Scientist: What part of the target does this nanobody cover?

Colleague: The target is YceD, the large ribosomal RNA subunit accumulation protein from Alcaligenaceae. The nanobody lies across a face of beta strands and reaches an acidic loop and a helix nearby. All structures and binding effects here are computed predictions, with nothing measured.

Scientist: The target sequence is: MHGYPPHIDAIEFARREQEIVGEFNVHRFQRLLEGLPRQPDSSMVQYKLIGSRGLDGSPRLSLSVQANVVLECQRCLGDLGLDIDHQVTLELVRQESELDQDDLEDDDPDAPEKILGSPKFDVGELIEDELILEVPYVPKHEACTVDATVSAEGSADPPEAAQRPSPFAVLGQLKAKSK

The starting nanobody is: QVQLVESGGGLVQAGDSLRLSCAASGRTDSTHATGWFRQALGKEREFVAVIKWAFDKTYYTDSVKGRFTISRDNAKNTVYLQMNSLKPEDTAVYYCARYRGSRGGGGYEPDGVAYWGQGTQVTVSS

A model of the two together, with the target as the first chain:
Amino acid sequence: MHGYPPHIDAIEFARREQEIVGEFNVHRFQRLLEGLPRQPDSSMVQYKLIGSRGLDGSPRLSLSVQANVVLECQRCLGDLGLDIDHQVTLELVRQESELDQDDLEDDDPDAPEKILGSPKFDVGELIEDELILEVPYVPKHEACTVDATVSAEGSADPPEAAQRPSPFAVLGQLKAKSK
Amino acid sequence: QVQLVESGGGLVQAGDSLRLSCAASGRTDSTHATGWFRQALGKEREFVAVIKWAFDKTYYTDSVKGRFTISRDNAKNTVYLQMNSLKPEDTAVYYCARYRGSRGGGGYEPDGVAYWGQGTQVTVSS
């Protein structure tokens, strides 16, 4: 079990099919927390990183990250907990010129995105980047208790539900209510 | 290409148990979330359960919590859905789903699914 993730040689990590598992305090992530409410002192980020090779031999990193991040609801301005449980698989390339290749020739809907691998790959930066992408642009409670006291404003909400792309209108949504 | 094959469906009585299996072939790596959806006659396909590859983290729709358990056996490339205390409302075609591993597939909505199985019928009579 690691604490804050080490730097790794990404392509060797993948080639050797290595694994690291760790957890650390979310306060290590200054970019993520910029503009957010104070996080609990005990708030942790958990992660698992696996190196692998695809069927074509290409080096890959698979990352799993779990965190709970307190956001500010943009409707009521109160605290809003966001549970993040994120997974991604990325293909490592050696040169930036390779980042733009191959998407056109492969109809595989599961083809991984490409990132640049390096001998001193910053796993912490990767984790922080992935968490930042999971923070909603306009965080809001589904229903705010304070909203009842300031109900004169609420008409300007763009259809937030229209940004939830589900043909099923899913009540089984995996966010906090499914825990 | 990944091919998913469900098995274990059938006709049972209310209160009975069934175990569904979803075996994956083709691309066999274990670094993807796998889940179950179901579709009752005349209704839209709905999420049932998902298991993630790291930490065996699981999520369930509210109507099955405490009754259904999702699990996996990576050596067999197989995910199971143990369904206990079955109710007539659980009657549906159950679909195995393998989620995308690429960035941007963070939700467990149907549009995040890369591959579907063909489905197995579960019928629960009262």

Numbering runs sequentially along each chain, without an antibody scheme. Each mutant is made from the running best and compared with it. What happens with A33N/G101T/G104Q?

Colleague: It is predicted to bind more tightly and becomes the running best. In CDR1, Ala33 only grazes the target's Gln87, whereas Asn33 hydrogen-bonds to it. In CDR3, Thr101 keeps the glycine's backbone bonds to the target's Thr89 and Asp110, and adds packing against both and a side-chain bond to Asp110. Gln104, like the glycine before it, makes no lasting contact. Short polar side chains seem to suit this polar surface, but the binder also moves, and no single change can take the credit.

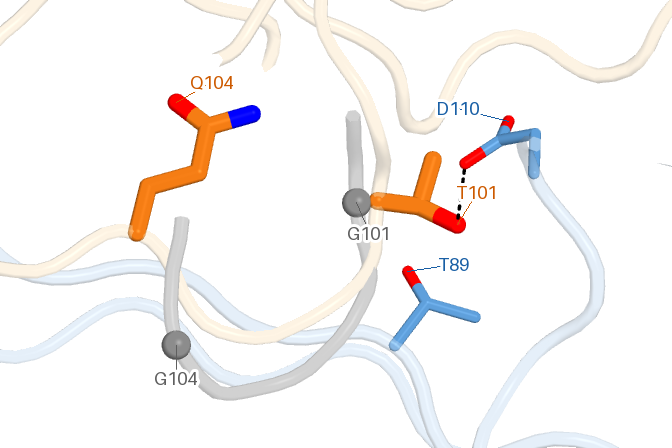
G101T and G104Q near the target's Thr89 and Asp110, with old side chains gray, new ones orange and target residues blue. Each close-up shows one of several predicted models, with close polar atoms joined by dashes; the description keeps to bonds found in a majority of the models.

Scientist: What about V50L/R103K/P110D?

Colleague: Computed binding goes down. Binder positions 50 and 110 stay clear of the target before and after. Arg103, in CDR3, forms salt bridges with the target's Glu113 and Glu130 and rests against Val88 and Leu133, and lysine keeps none of this. Arginine's broad charged tip may span those acids better, though the other changes could affect loop shape.

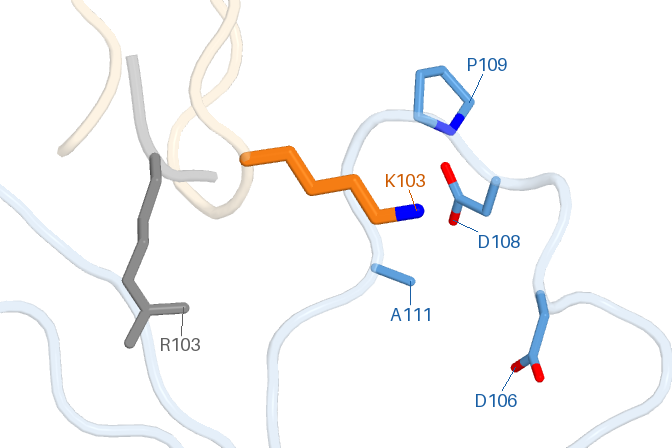
R103K, with the old binder laid onto the new pose, beside the target's Asp106, Asp108, Pro109 and Ala111.

Scientist: And W53A/Q104G?

Colleague: That mutant is far less likely to bind, by the model, and has no reliable placement. Trp53, in CDR2, lies across the target's Lys48, Ile50, Ser62, Leu63 and Ser64 and hydrogen-bonds to Gln87. Alanine cannot cover that area. Since the starting design is placed on the target with Gly104, losing the ring is the likelier cause.

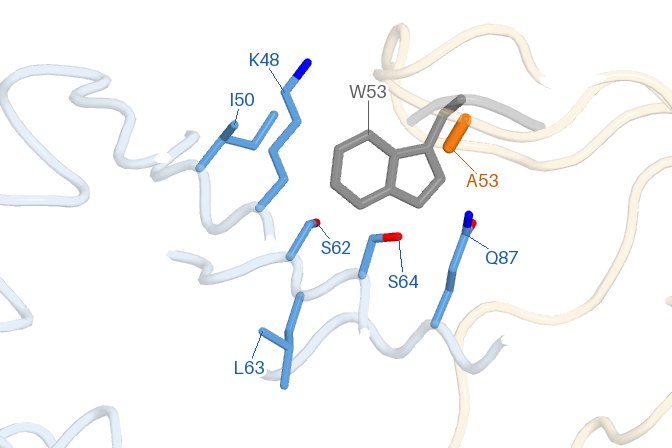
W53A, laid onto the earlier pose, with the target's Lys48, Ile50, Ser62, Leu63, Ser64 and Gln87.

Scientist: How does K52N/W53A/T101D fare?

Colleague: It is predicted to weaken binding. In CDR2, Asn52 offers the target's Asp85 a hydrogen bond in place of lysine's salt bridge, and Ala53 loses the tryptophan's contacts. Asp101 keeps the backbone bonds and gains hydrogen bonds to the target's Gln87 and Thr89. The binder settles into a different position, but the new polar contacts apparently cannot repay the lost ring and charge pair.

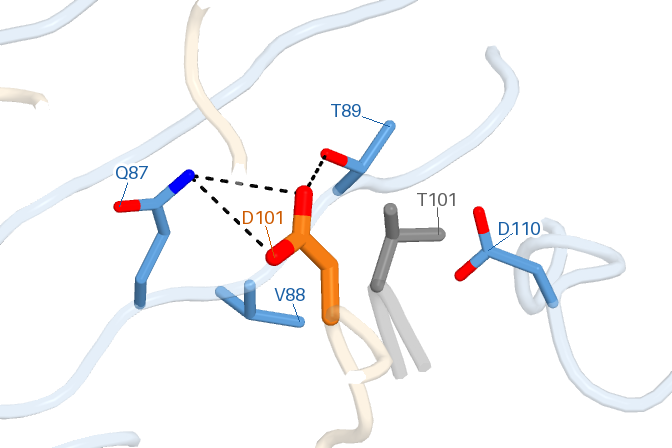
T101D among the target's Gln87, Val88, Thr89 and Asp110.

Scientist: What does T101M/R103E do?

Colleague: Computed binding stays about level, so the running best stands. Met101 gives up the backbone pairing with the target's Thr89 but stretches out against Arg60 and Pro112. Glu103 loses the arginine's salt bridges and only brushes the target's Gln87. Methionine's extra packing in the adjusted pose may offset that loss. Either way, Arg103 is not indispensable in every setting.

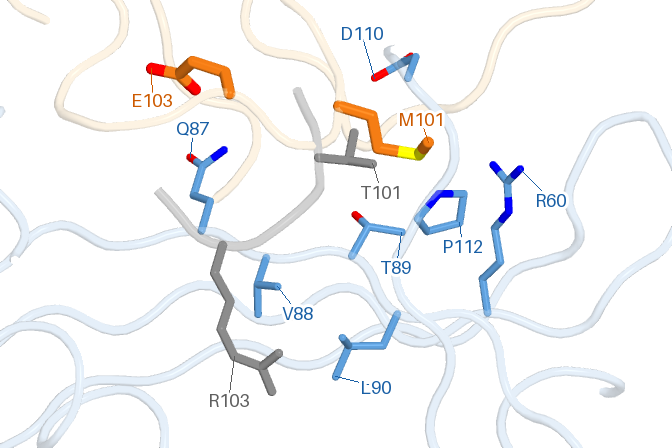
T101M and R103E with the target's Arg60, Gln87, Thr89, Asp110 and Pro112.

Scientist: What is the prediction for Y59K/G107K?

Colleague: The pair is computed to be unfavorable. Tyr59, in CDR2, hydrogen-bonds to the target's Asp85, while Lys59 makes no stable contact despite its complementary charge. Lys107, in CDR3, finds no partner either, where glycine skims the target's Leu171. The lost bond or reduced loop flexibility could be responsible.

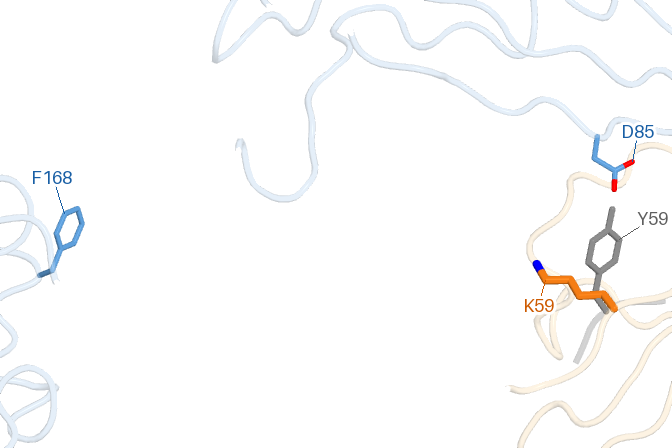
Y59K with the target's Asp85 and Phe168.

Scientist: And V50Y/Y59F/R103I?

Colleague: It is predicted to bind more weakly. Binder position 50 still does not reach the target, and Phe59 lacks the hydroxyl that bonds to the target's Asp85. In a shifted pose, Ile103 pairs its backbone with the target's Gln87 but cannot form salt bridges. Those polar losses may add up, or the bulky Tyr50 may disturb the nanobody itself.

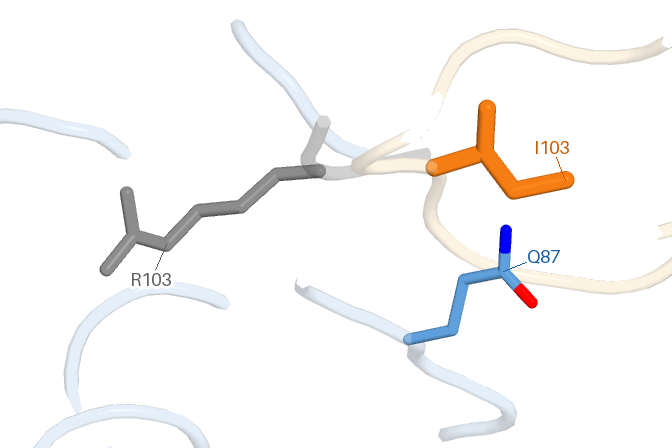
R103I beside the target's Gln87, with the old binder laid onto the new pose.

Scientist: Where does Y59E/Y115F come out?

Colleague: It is about as likely to bind as the running best, by the model, and is not kept. Glu59 puts a negative charge near the target's Asp85. Phe115, at the end of CDR3, loses tyrosine's hydrogen bond to the target's Asp108 and its contact with Pro109. The contacts don't explain why this costs so little, but they suggest neither tyrosine is essential.

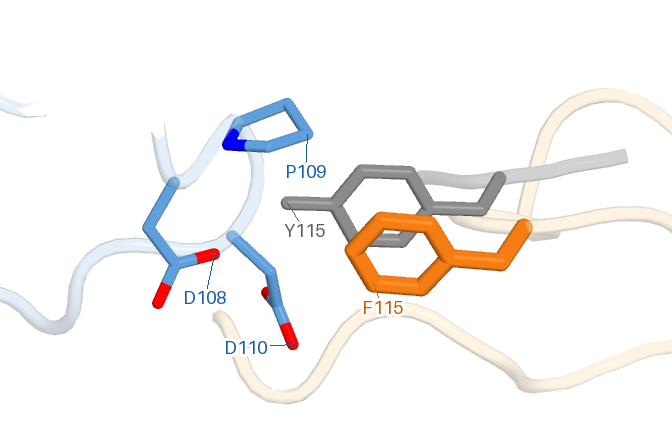
Y115F near the target's Asp108, Pro109 and Asp110.

Scientist: What happens with F55D?

Colleague: Computed binding falls sharply, and the model cannot settle on a complex. Phe55, in CDR2, rests against the target's Val21 and Lys48. Aspartate might seem a partner for that lysine, but it is short and costly to shield from water. The site probably needs a nonpolar surface against the valine and the lysine's hydrocarbon stem.

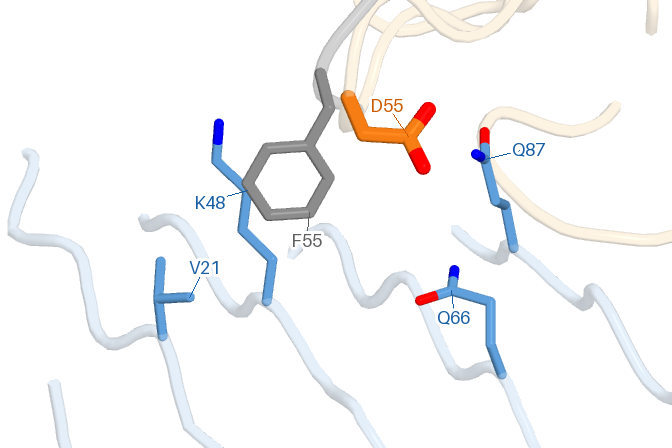
F55D, laid onto the earlier pose, with the target's Val21, Lys48, Gln66 and Gln87.

Scientist: And N33L?

Colleague: That change is computed to be strongly unfavorable, leaving no trustworthy pose. Leucine is similar in size to asparagine but cannot supply its hydrogen bond to the target's Gln87. The starting alanine lacks that bond too, so the trouble may be a larger, greasy side chain pressed against a polar amide.

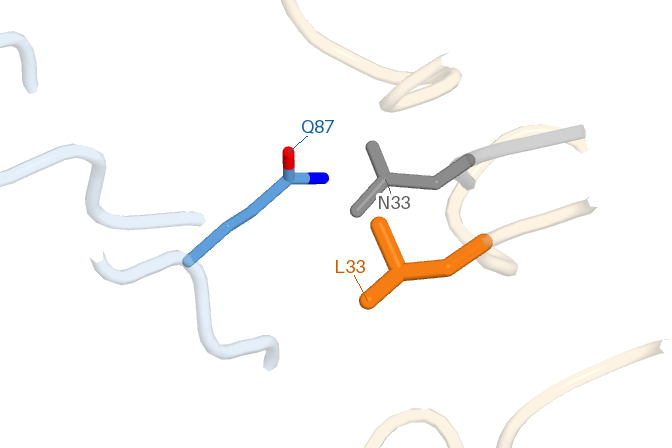
N33L beside the target's Gln87.

Scientist: What about Y115N?

Colleague: Predicted binding is essentially unchanged, and the running best stays. Asn115 loses tyrosine's contacts with the target's Asp108 and Pro109, while the binder moves and its Arg100 settles against the target's Asp110. Together with the phenylalanine mutant, this suggests position 115 contributes little.

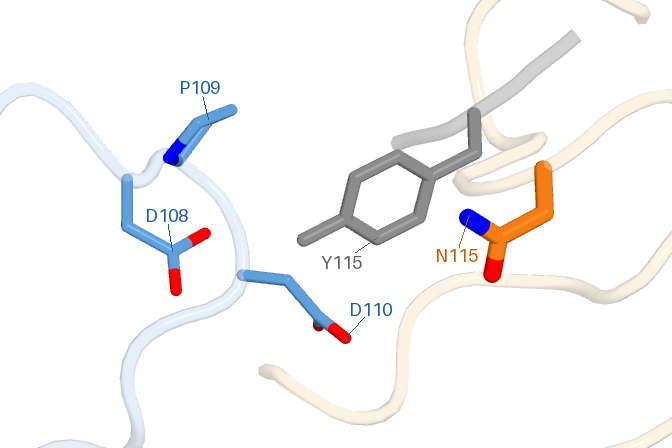
Y115N near the target's Asp108, Pro109 and Asp110.

Scientist: How does R100Y/G105S do?

Colleague: It is predicted to strengthen binding, and both CDR3 changes carry forward. Arg100 only skims the target's Pro109 and Asp110, whereas Tyr100 lies against both; aromatic rings often sit well on proline. Ser105 hydrogen-bonds to the target's His86 and Glu134, where glycine has no steady partner. As the pose adjusts, the binder's Thr31 gains a backbone bond to the target's Gln87, and its Ser102 pairs with the backbone of Thr89. Either change, or both, could supply the gain.

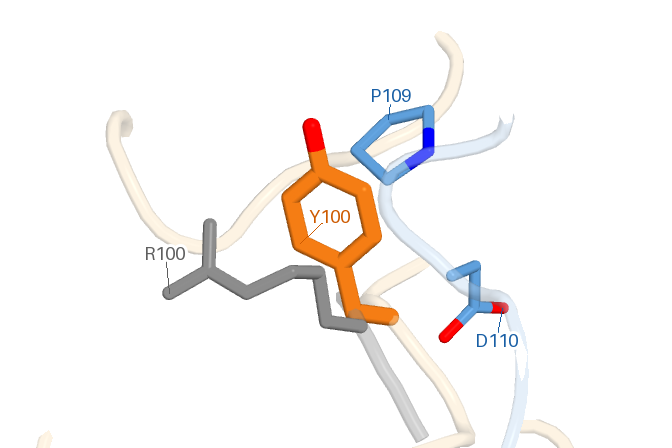
R100Y with the target's Pro109 and Asp110.

Scientist: And D29E/T31N, in CDR1?

Colleague: Computed binding holds roughly steady, so neither is adopted. The longer Glu29 makes a salt bridge with the target's Arg60, which aspartate hardly reaches. Asn31 trades threonine's packing against the target's Ile50 and Ser62 for hydrogen bonds to Ser62 and Thr89. New polar contacts may be worth little when they replace packing and compete with water.

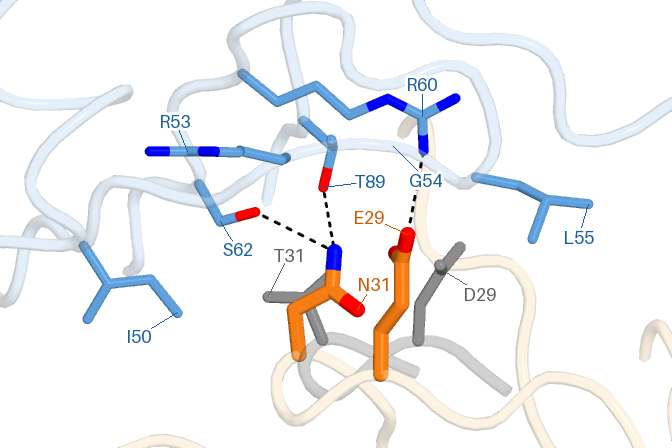
T31N and D29E with the target's Ile50, Leu55, Arg60, Ser62 and Thr89.

Scientist: What comes of D29N/S30D/A54F?

Colleague: It is predicted to bind much more weakly. Asn29 remains at the fringe, and Asp30 loses serine's faint contact with the target's Ile50. In CDR2, Ala54 touches the target's Lys48, while Phe54 also reaches Tyr47, Ser64 and Gln66. Yet the binder is displaced, and its Thr31 loses the backbone bond to the target's Gln87. The ring may wedge the partners out of register, though the CDR1 changes could share the blame.

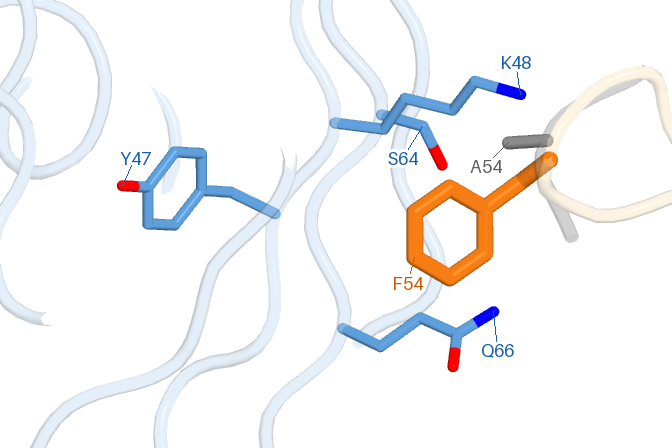
A54F among the target's Tyr47, Lys48, Ser64 and Gln66.

Scientist: What about N33T/E109D?

Colleague: The model gives it much the same chance of binding, and the running best remains. Thr33 preserves the hydrogen bond to the target's Gln87, and binder position 109, in CDR3, stays off the target with either acid. This fits the idea that position 33 suits a small polar side chain.

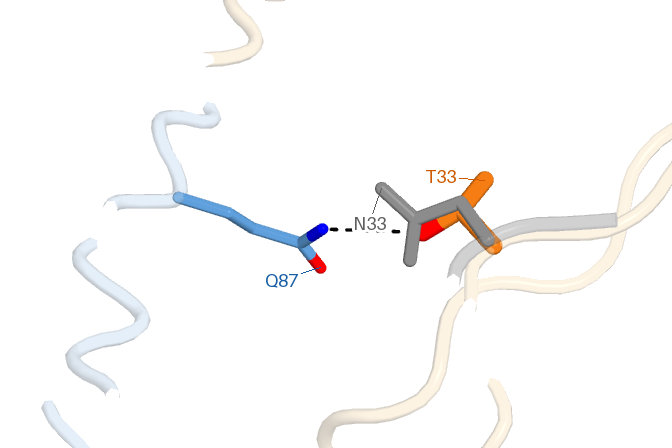
N33T beside the target's Gln87.

Scientist: And Y59K/Y100K/R103K?

Colleague: This mutant is less likely to bind, by the model. Lys59 again loses the bond to the target's Asp85. Lys100 touches the target's Asp110 but gives up Pro109. Lys103 still leans on the target's His86, without arginine's hydrogen bond there or its salt bridges to Glu113 and Glu130. Even on an acidic surface, positive charge seems a poor substitute for side chains that fit.

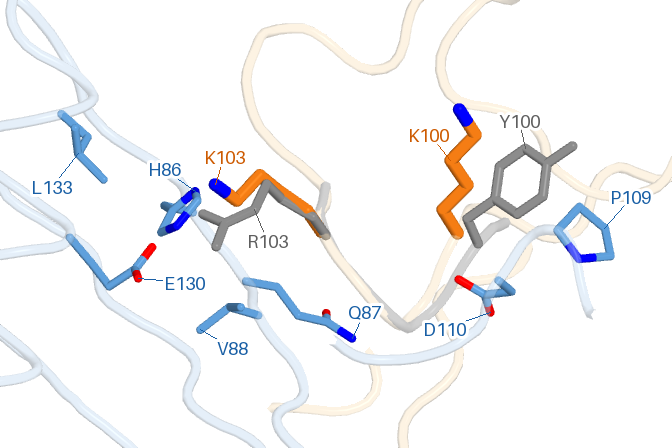
R103K and Y100K with the target's His86, Pro109, Asp110 and Glu130.

Scientist: What does K57R do?

Colleague: Computed binding goes up, and it becomes the running best. In CDR2, Lys57 only grazes the target's Gln66 and Asp85, while Arg57 lies against Gln66 and forms a salt bridge with Asp85. The binder shifts, and its Lys52 gains a bond to that aspartate's backbone as its Gly106 loses one. This change comes alone, so the gain is its own, probably through arginine's longer reach and flat, charged tip.

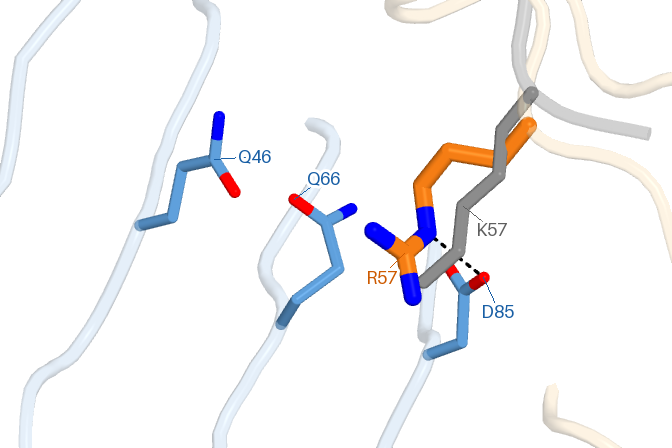
K57R with the target's Gln46, Gln66 and Asp85.

Scientist: And K52S/S102T?

Colleague: The pair is predicted to weaken binding greatly. Ser52 is short and uncharged, and loses all of lysine's hold on the target's Asp85. Thr102 still touches the target's Asp110 but loses serine's side-chain bond to it and the backbone pairing with Thr89. Both mutants that replace Lys52 fare worse, which points to its salt bridge, though neither isolates it.

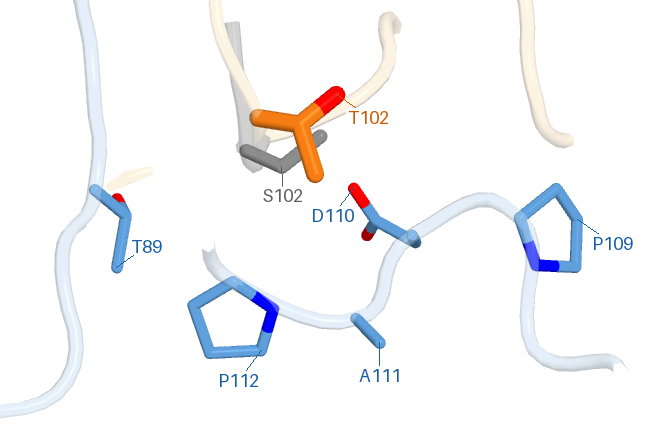
S102T with the target's Thr89, Pro109, Asp110, Ala111 and Pro112.

Scientist: Which design is best overall?

Colleague: The one carrying A33N/K57R/R100Y/G101T/G104Q/G105S. It is predicted to bind far more tightly than the start, with a confidently modelled interface. Its sequence is: QVQLVESGGGLVQAGDSLRLSCAASGRTDSTHNTGWFRQALGKEREFVAVIKWAFDRTYYTDSVKGRFTISRDNAKNTVYLQMNSLKPEDTAVYYCARYYTSRQSGGYEPDGVAYWGQGTQVTVSS

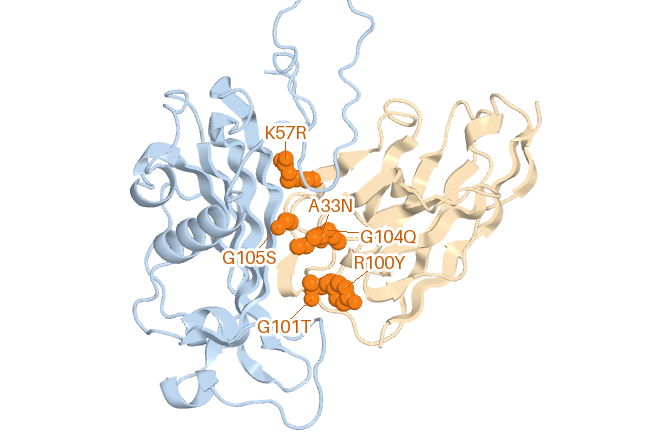
The whole final complex, with the target pale blue, the binder pale orange and side chains that differ from the start as orange spheres.

Scientist: So what does this target want from a binder?

Colleague: The predictions favor aromatic cover on the strands, with the binder's Trp53 over the target's Lys48, Ile50 and Ser62, and its Phe55 against Val21 and Lys48. They favor Lys52 and Arg57 converging on the target's Asp85, and a small polar residue at binder position 33, asparagine or threonine, facing Gln87.

In CDR3, they favor Tyr100 against the target's Pro109, and short hydroxyl side chains, with Thr101 and Ser102 at the target's Asp110 and Ser105 at His86 and Glu134. The loop's backbone bonds to the target's Gln87 and Thr89, while Arg103 reaches Glu113 and Glu130. Much of this evidence comes from combined changes. Binder position 115 is tolerant, and position 59 can be.

The predictions argue against stripping the ring from binder position 53, or placing aspartate at 55 or leucine at 33. Less certainly, they discourage shortening Lys52, adding bulk at 54, and using lysine at 59 or 103 merely because the target is acidic.